User: The target is a DUF2249 domain-containing protein from Bacteroidota.

Target sequence: MPTEKQEEIILNIPKVEPQQKHALIFKVFETQQPGASFIIHNNHDPKPVFYQLQALHGDTFSWDYLQQGPQWWDIRVSKNLESSK

Starting antibody Fv, numbered sequentially along each chain: VH: QITLKESGPTLVKPTQTLTLTCTFSGFSLSTSGMGVSWIRQPPGKALEWLALIYYKDNKLNNPSLKSRLTVTKDTSKNQVVLTMTNMDPVDTATYYCARLPPPFLFDYWGQGTLVTVSS VL: DIQMTQSPSSLSTSVGDRVTITCRASQGIDIYLAWYQQKPGKAPKLLIYEATNLQSGVASRFSGSGSGTDFTFTISSLQPEDVATYFCQQGEDPLATFGQGTKLEIK

A model of the two together, with the target as the first chain:
């Protein structure tokens, strides 16, 4: 299939073992195609993930809050079309 | 098992450049998200973060030390090197390297090396 | 910079006692606080991360609580091997900052 729409992955972070949460997020990000996105679903604001993605990847992604508490945070992380893979 | 060890001079004169090497085993800096950080502790004082380097060569330095710090890595040798210029007696401290898994915490530390800066 | 202030600066108590140490951040850091133990002449050891999570291999008598700006570290029943300096560290941003430490001694 030359093109196939993939469903946006939702990462249910509270169900992930604490020491593996960030590694999972970075693995998903690094394997995404340009223009693709995934959602971080979490029970607190994952600000350190934003700072670490920014340090590693600069301006190659966007970070959009879909929900900002008080119980759930949902963030869409998108790989910009301008980035080279 | 994860280990880190600092090596380098223990006595440095004011204005000289300090070069410290962190040699580690039990993990690799090729692992996604992994980093190594340098932290120092002056005698009887709080720990102070100095610098970090990530698996992709991205680097951050403590802005309070301006451009005095350079950090580099050699992934094939499991080494990270800190260079600190224009040493002063106030820089006397125990210098540690530590593993930096995501996010910003230090789960394994080297034993540290005391560096004394005096005439 | 996010400043971390610990209280008390030193504490002397008896084996079996409950120990409580507090840490205050100068601005909100959510849950992104770690606690370390440092014995004299030794490197720090990570005990607790993200305010409440016990690091693997750490004894269950150690615990942490809090969020935002106010955090508490507790030893439920002090043991002789717990003589050390304890300090907090904020991990919300890459400019890691540490508390000045609390020296714990046994009477």
């Amino acid at each position: 299939m030359p093109t196939e729409k993939q469903e946006e992955i939702i990462l249910n972070i509270p169900k992930v073992e604490p020491q593996q949460k960030h590694a999972l997020i970075f693995k998903v990000f690094e394997t995404q195609q340009p223009g693709a996105s995934f959602i971080i679903h979490n029970n607190h604001d994952p600000k350190p993930v934003f700072y670490q993605l920014q340090a590693l990847h600069g301006d190659t992604f966007s970070w959009d809050y879909l929900q900002q508490g008080p119980q759930w945070w949902d963030i869409r992380v998108s790989k910009n079309l301008e980035s080279s893979k | 098992q994860i280990t880190l060890k600092e090596s380098g001079p223990t006595l440095v004169k004011p204005t000289q450049t300090l070069t410290l090497t962190c040699t580690f085993s039990g993990f690799s800096l090729s692992t996604s998200g992994m980093g190594v950080s340098w932290i120092r502790q002056p005698p009887g004082k709080a720990l102070e973060w100095l610098a970090l380097i990530y698996y992709k060569d991205n680097k951050l330095n403590n802005p309070s030390l301006k451009s005095r710090l350079t950090v580099t890595k050699d992934t094939s040798k499991n080494q990270v090197v800190l260079t600190m210029t224009n040493m002063d007696p106030v820089d006397t401290a125990t210098y540690y390297c530590a593993r930096l898994p995501p996010p910003f915490l230090f789960d394994y530390w080297g034993q540290g090396t005391l560096v004394t800066v005096s005439s | 910079d996010i400043q971390m202030t610990q209280s008390p600066s030193s504490l002397s108590t008896s084996v079996g006692d409950r120990v409580t140490i507090t840490c205050r951040a100068s601005q909100g850091i959510d849950i992104y606080l770690a606690w370390y133990q440092q014995k004299p002449g030794k490197a720090p050891k990570l005990l607790i991360y993200e305010a409440t999570n016990l690091q693997s291999g750490v004894a269950s008598r150690f615990s942490g609580s809090g969020s935002g700006t106010d955090f508490t570290f507790t030893i439920s029943s002090l043991q002789p091997e717990d003589v050390a300096t304890y300090f907090c560290q904020q991990g919300e941003d890459p400019l890691a900052t540490f508390g000045q430490g609390t020296k714990l001694e046994i009477k």

All structures and outcomes here are computed predictions, with no lab measurement behind them.

How do VH N58D and VL E50L alter recognition of the target?

Model: Predicted recognition worsens, so the start remains the current lead. VH N58 in CDR-H2 hydrogen-bonds to the backbone of target A55 and L56, while VL E50 grazes target H22. Aspartate lacks asparagine's side-chain hydrogen-bond donor, which may matter, but the variant cannot be placed reliably enough to tell.

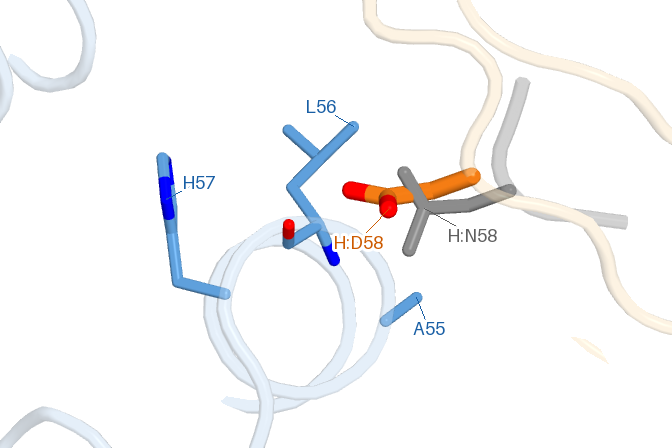
VH N58D beside target A55, L56 and H57, with the old side chain gray, the new one orange and target residues blue. Each close-up shows one of several predicted models, with close polar atoms joined by dashes; only those that persist from model to model count as bonds in the text.

User: Do VL D30H and VL P94F make a better or a worse binder?

Model: Neither; it is predicted to stay comparable, and the edits are dropped. VL H30 rests against target D45, replacing a hydrogen bond to its backbone. VL F94, though larger, loses proline's contact with target Y51.

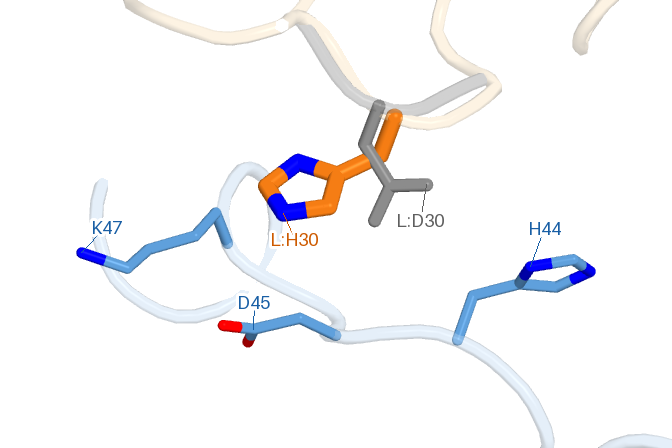
VL D30H beside target H44, D45 and K47.

User: Is VH P103S with VL E92W an upgrade?

Model: Yes, a large predicted upgrade, and it becomes the current lead. In CDR-L3, VL E92 only skims the target, whereas tryptophan lies against target D45, K47 and P48. In CDR-H3, VH S103 gives up proline's packing on target H22 and P48, while the neighbouring VH P102 backbone gains a hydrogen bond to H22. Both the broad ring and a freer loop may contribute.

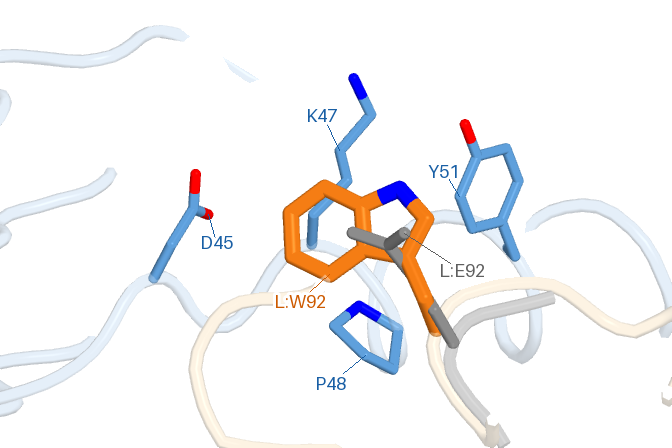
VL E92W beside target D45, K47, P48 and Y51.

User: What do VH P102N and VL Y32H do to recognition?

Model: Predicted recognition is essentially unchanged, so the current lead stays. VH N102 keeps contact with target H22 but loses A23 and F26. VL H32 preserves tyrosine's hydrogen bond to the target D45 backbone and its packing on P48, suggesting that another polar ring can serve. A new salt bridge between VH K56 and target E30 may offset the losses.

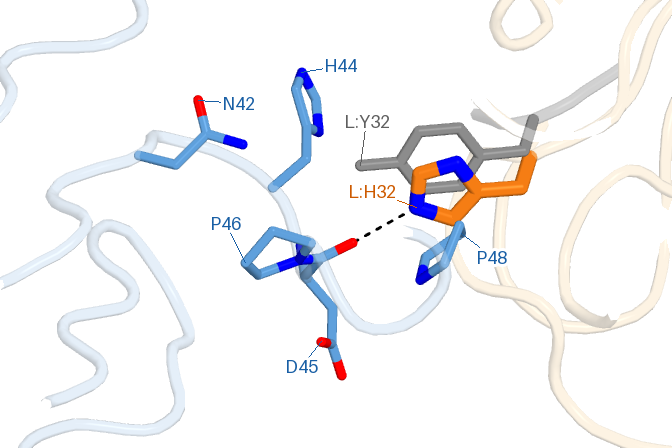
VL Y32H beside target H44, D45 and P48.

User: Is the binder better or worse with VL I31L and VL Y32R?

Model: Much worse, by prediction. In CDR-L1, VL L31 loses isoleucine's contact with target H44, and VL R32 hydrogen-bonds to target H22 instead of the D45 backbone. The whole binder shifts, and VH Y55 loses its bond to target E30. This loop may help set the docking position.

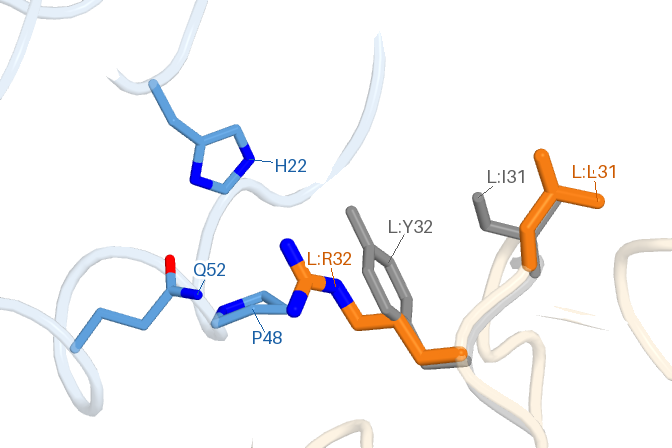
VL Y32R and VL I31L near target H22, P48 and Q52, with the old binder laid onto the new pose.

User: Are VL I31W and VL W92Y an upgrade?

Model: No, a large predicted downgrade. VL W31 still meets target H44, and VL Y92 covers target K47, P48 and Y51 but leaves D45. VL D30 loses its hydrogen bond to that same residue, and VL Y32 its packing there, so a looser hold on target D45 is a plausible cause.

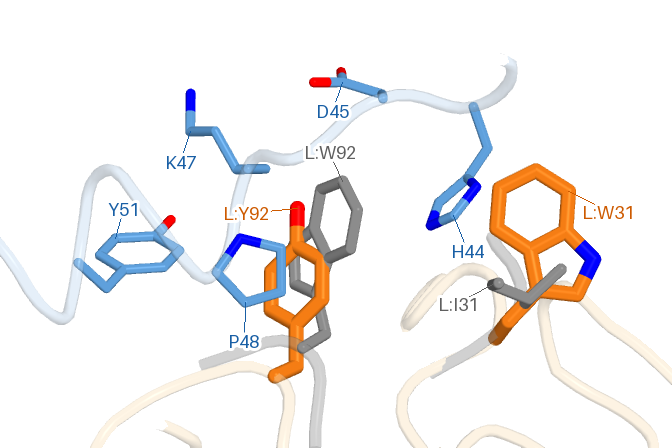
VL W92Y and VL I31W beside target H44, D45, K47, P48 and Y51.

User: How does recognition change with VH N58A and VL D30N?

Model: It is predicted to worsen sharply. VH A58 still touches target L56 but cannot make asparagine's hydrogen bonds. VL D30 bonds to target H44 and the D45 backbone, whereas the neutral asparagine only brushes them. This round cannot separate the two losses.

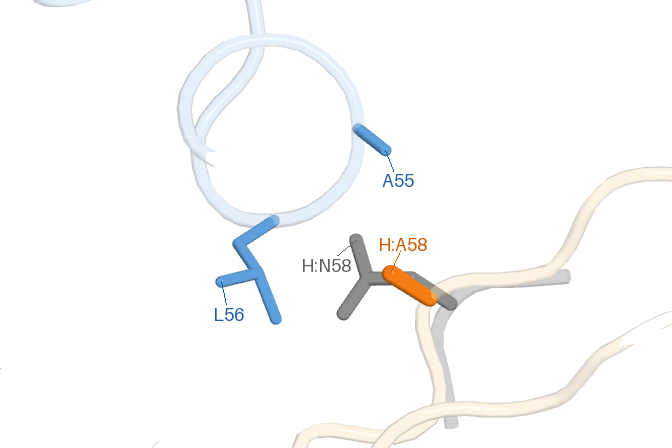
VH N58A beside target A55 and L56.

User: Do VH F104L and VL I31S give a better or a worse binder?

Model: A far worse one is predicted. VH L104 keeps target P48 and Q52 but loses the ring's contact with Y51. Small, polar VL S31 hardly reaches target H44, which isoleucine packs against. Both edits remove hydrophobic surface, and either could be responsible.

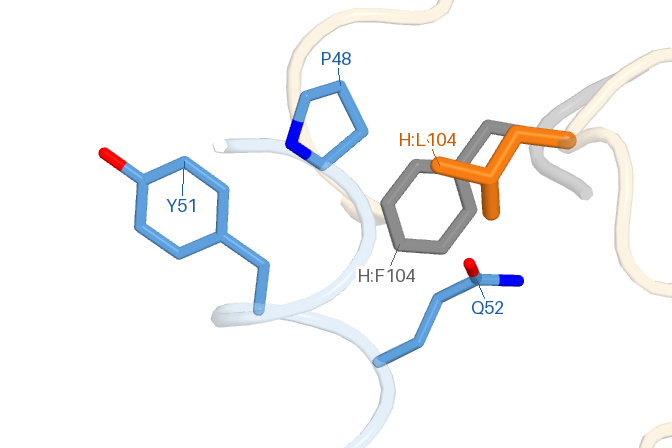
VH F104L beside target P48, Y51 and Q52.

User: Is VH N58A with VL L33V an upgrade?

Model: No, more of a predicted sidegrade, and it is not kept. VH A58 again loses the hydrogen bonds to target A55 and L56, while neither residue at VL 33 steadily contacts the target. Those bonds therefore look dispensable, pointing to VL D30N as the likelier problem in round seven.

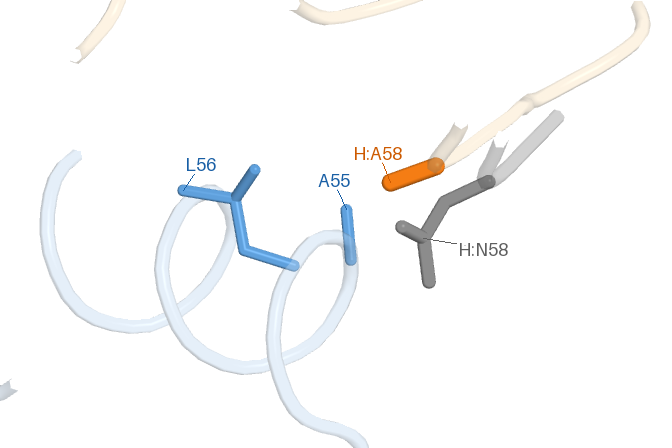
VH N58A beside target A55 and L56.

User: How do VH F104L and VL G91T affect recognition?

Model: Predicted recognition improves, making this the current lead. VH L104 retains only target Q52, and VL T91, like glycine, just grazes target P48. However, the VH P102 backbone now bonds to target Q52, VH L105 meets target Q19, and VL W92 reaches target Y51 as VL D93 leaves it. The gain may come from neighbouring loops settling differently. Since leucine is acceptable here, VL I31S looks more suspect in round eight.

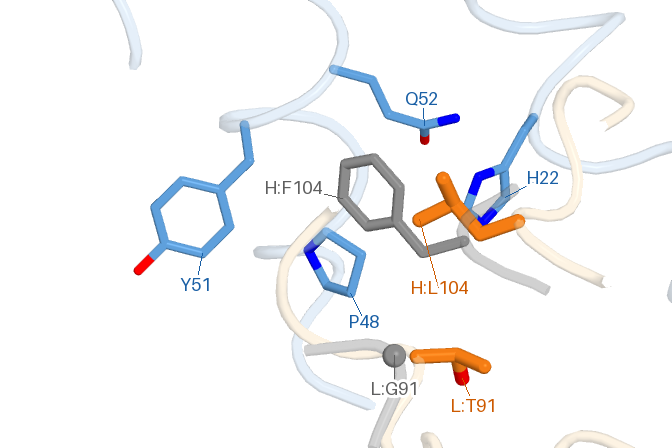
VH F104L and VL G91T near target H22, P48, Y51 and Q52.

User: Do VH Y54R and VH N58V leave the binder better or worse?

Model: Far worse, in the prediction. VH Y54 leans on target L56, whereas arginine merely skims target Q52. VH V58 touches target A55 and L56 without hydrogen bonds. As alanine is tolerated at VH 58, the likelier cost is replacing an aromatic ring with a charge beside the target's leucine.

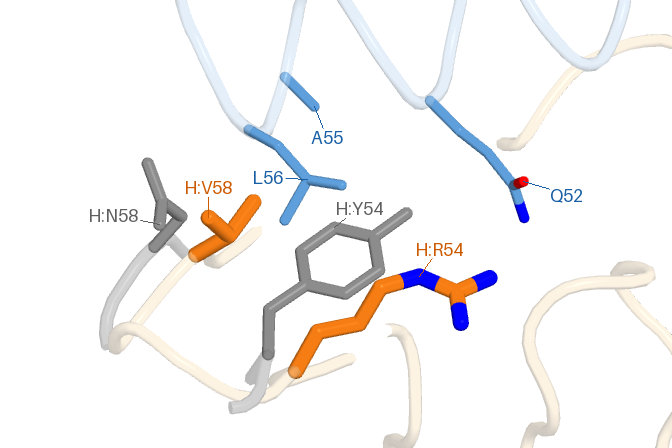
VH N58V and VH Y54R beside target Q52, A55 and L56.

User: Would VH Y55H with VH N58L be an upgrade?

Model: No, a predicted sidegrade, so the current lead stands. VH H55 loses tyrosine's bond to target E30 and its contact with L56, and VH L58 scarcely reaches target A55 and L56. These two CDR-H2 positions apparently contribute less than their contacts suggest.

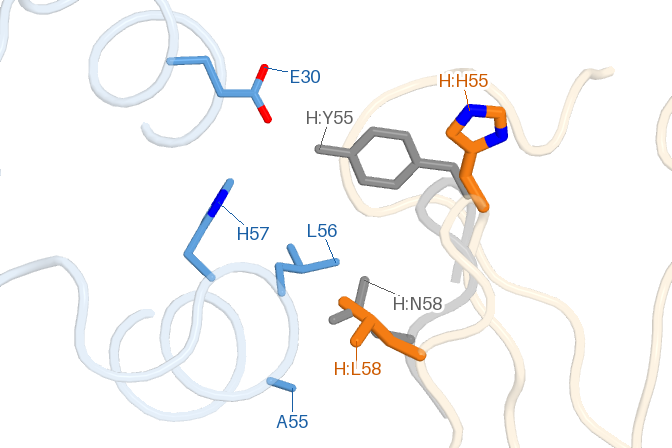
VH N58L and VH Y55H near target E30, A55, L56 and H57.

User: How do VL D30S and VL W92F alter recognition?

Model: Predicted recognition worsens greatly. VL S30 loses the hydrogen bonds to target H44 and D45. VL F92 keeps target K47, P48 and Y51 but, like tyrosine earlier, misses D45. Both side chains may be too small to hold this target loop.

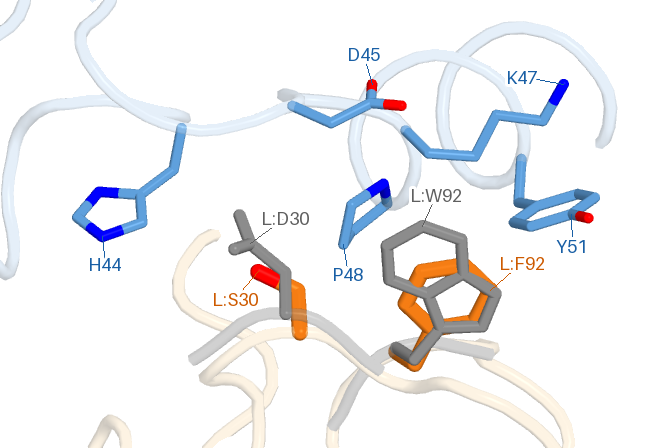
VL W92F and VL D30S beside target H44, D45, K47, P48 and Y51.

User: Is it a better or a worse binder with VH L105E and VL D30K?

Model: A much worse one, as modelled. VL K30 forms a salt bridge with target D45 but gives up aspartate's bonds to target H44 and the D45 backbone. VH E105 loses leucine's contact with target Q19, and VL Y49 and VL Q55 let go of that residue too. One charge pair apparently cannot repay those losses.

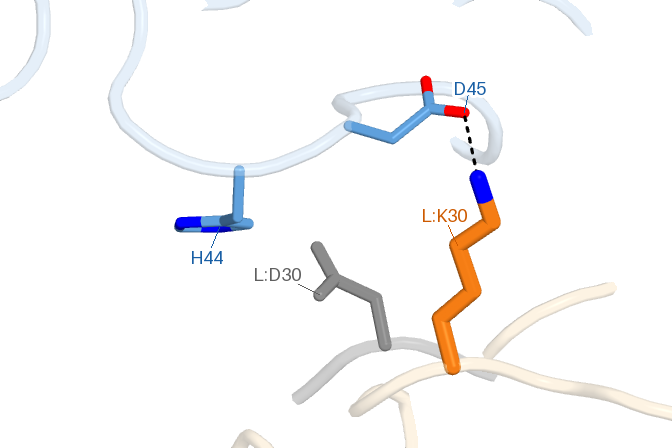
VL D30K beside target H44 and D45.

User: On the current lead, are VH N58A and VL D30N an upgrade?

Model: No, again a large predicted downgrade. VH A58 keeps only its packing on target L56, and VL N30 loses the bonds to target H44 and D45. Asparagine is close to aspartate in size, so charge or hydrogen-bonding pattern probably matters at VL 30, although histidine is tolerated on the starting design in round two.

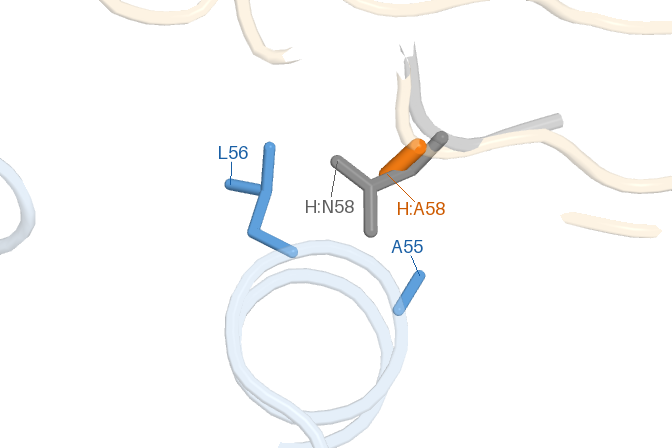
VH N58A beside target A55 and L56.

User: What happens to recognition with VH P101N and VH L104P?

Model: It is predicted to improve, and this becomes the current lead. VH N101 hydrogen-bonds to target Q19, where proline has no lasting contact, and VH S103 gains a bond to that residue's backbone. VH P104 keeps leucine's contact with target Q52. Moving the proline may shape CDR-H3 so that its polar groups face target Q19, though neither edit is tested alone.

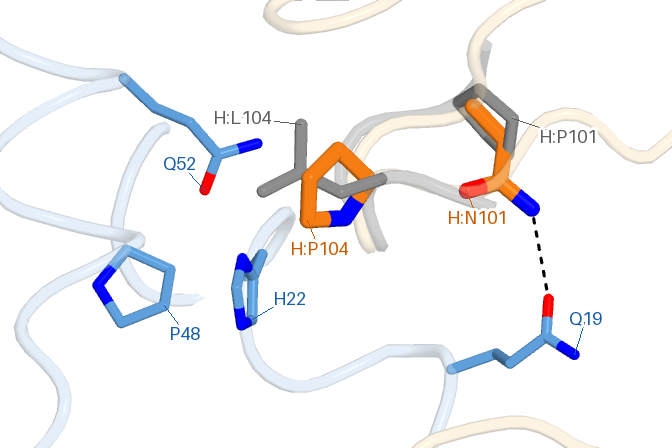
VH L104P and VH P101N near target Q19, H22, P48 and Q52.

User: Do VH S103D and VH L105P make the binder better or worse?

Model: Much worse, by prediction. VH D103 trades serine's bond to the target Q19 backbone for contacts with target P18 and H22, and VH P105 loses leucine's packing on target Q19. The hydrogen bonds from VH N101 and VH P102 also disappear, suggesting that the loop's contacts depend on one another.

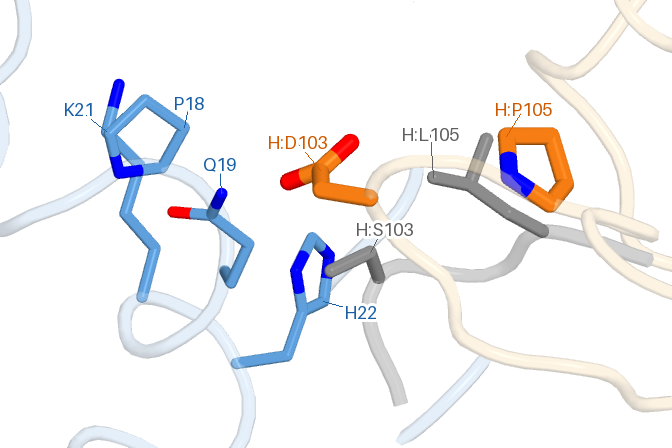
VH S103D and VH L105P near target P18, Q19, K21 and H22.

User: Which design ranks best overall?

Model: The round sixteen design, predicted to be far better than the start. It carries VH P101N, VH P103S, VH F104P, VL G91T and VL E92W.

Its sequence: VH: QITLKESGPTLVKPTQTLTLTCTFSGFSLSTSGMGVSWIRQPPGKALEWLALIYYKDNKLNNPSLKSRLTVTKDTSKNQVVLTMTNMDPVDTATYYCARLNPSPLFDYWGQGTLVTVSS VL: DIQMTQSPSSLSTSVGDRVTITCRASQGIDIYLAWYQQKPGKAPKLLIYEATNLQSGVASRFSGSGSGTDFTFTISSLQPEDVATYFCQQTWDPLATFGQGTKLEIK

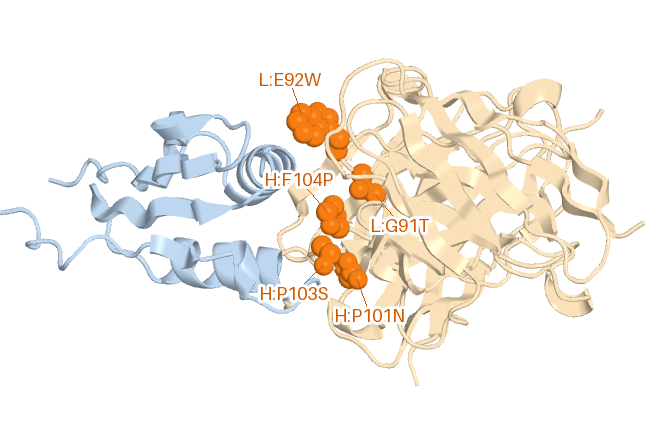
The whole final complex, with the target pale blue, the binder pale orange and side chains that differ from the start as orange spheres.

User: What does this target want from a binder?

Model: The predictions favor a close fit around target H44 to P48: aspartate at VL 30 for hydrogen bonds, isoleucine at VL 31 for packing, a polar ring at VL 32, and tryptophan at VL 92 to reach target D45.

Around target Q19, H22 and Q52, they favor small, neutral hydrogen-bonding side chains at VH 101 and VH 103, proline at VH 104 and leucine at VH 105, with threonine at VL 91. Tyrosine at VH 54 appears to suit target L56, while VH 55 and VH 58 are more forgiving.

They disfavor asparagine, serine or lysine at VL 30, replacing VL I31, smaller rings at VL 92, arginine at VL 32 or VH 54, and acidic residues at VH 103 or VH 105. Because the edits come in pairs, each single-position preference remains an inference.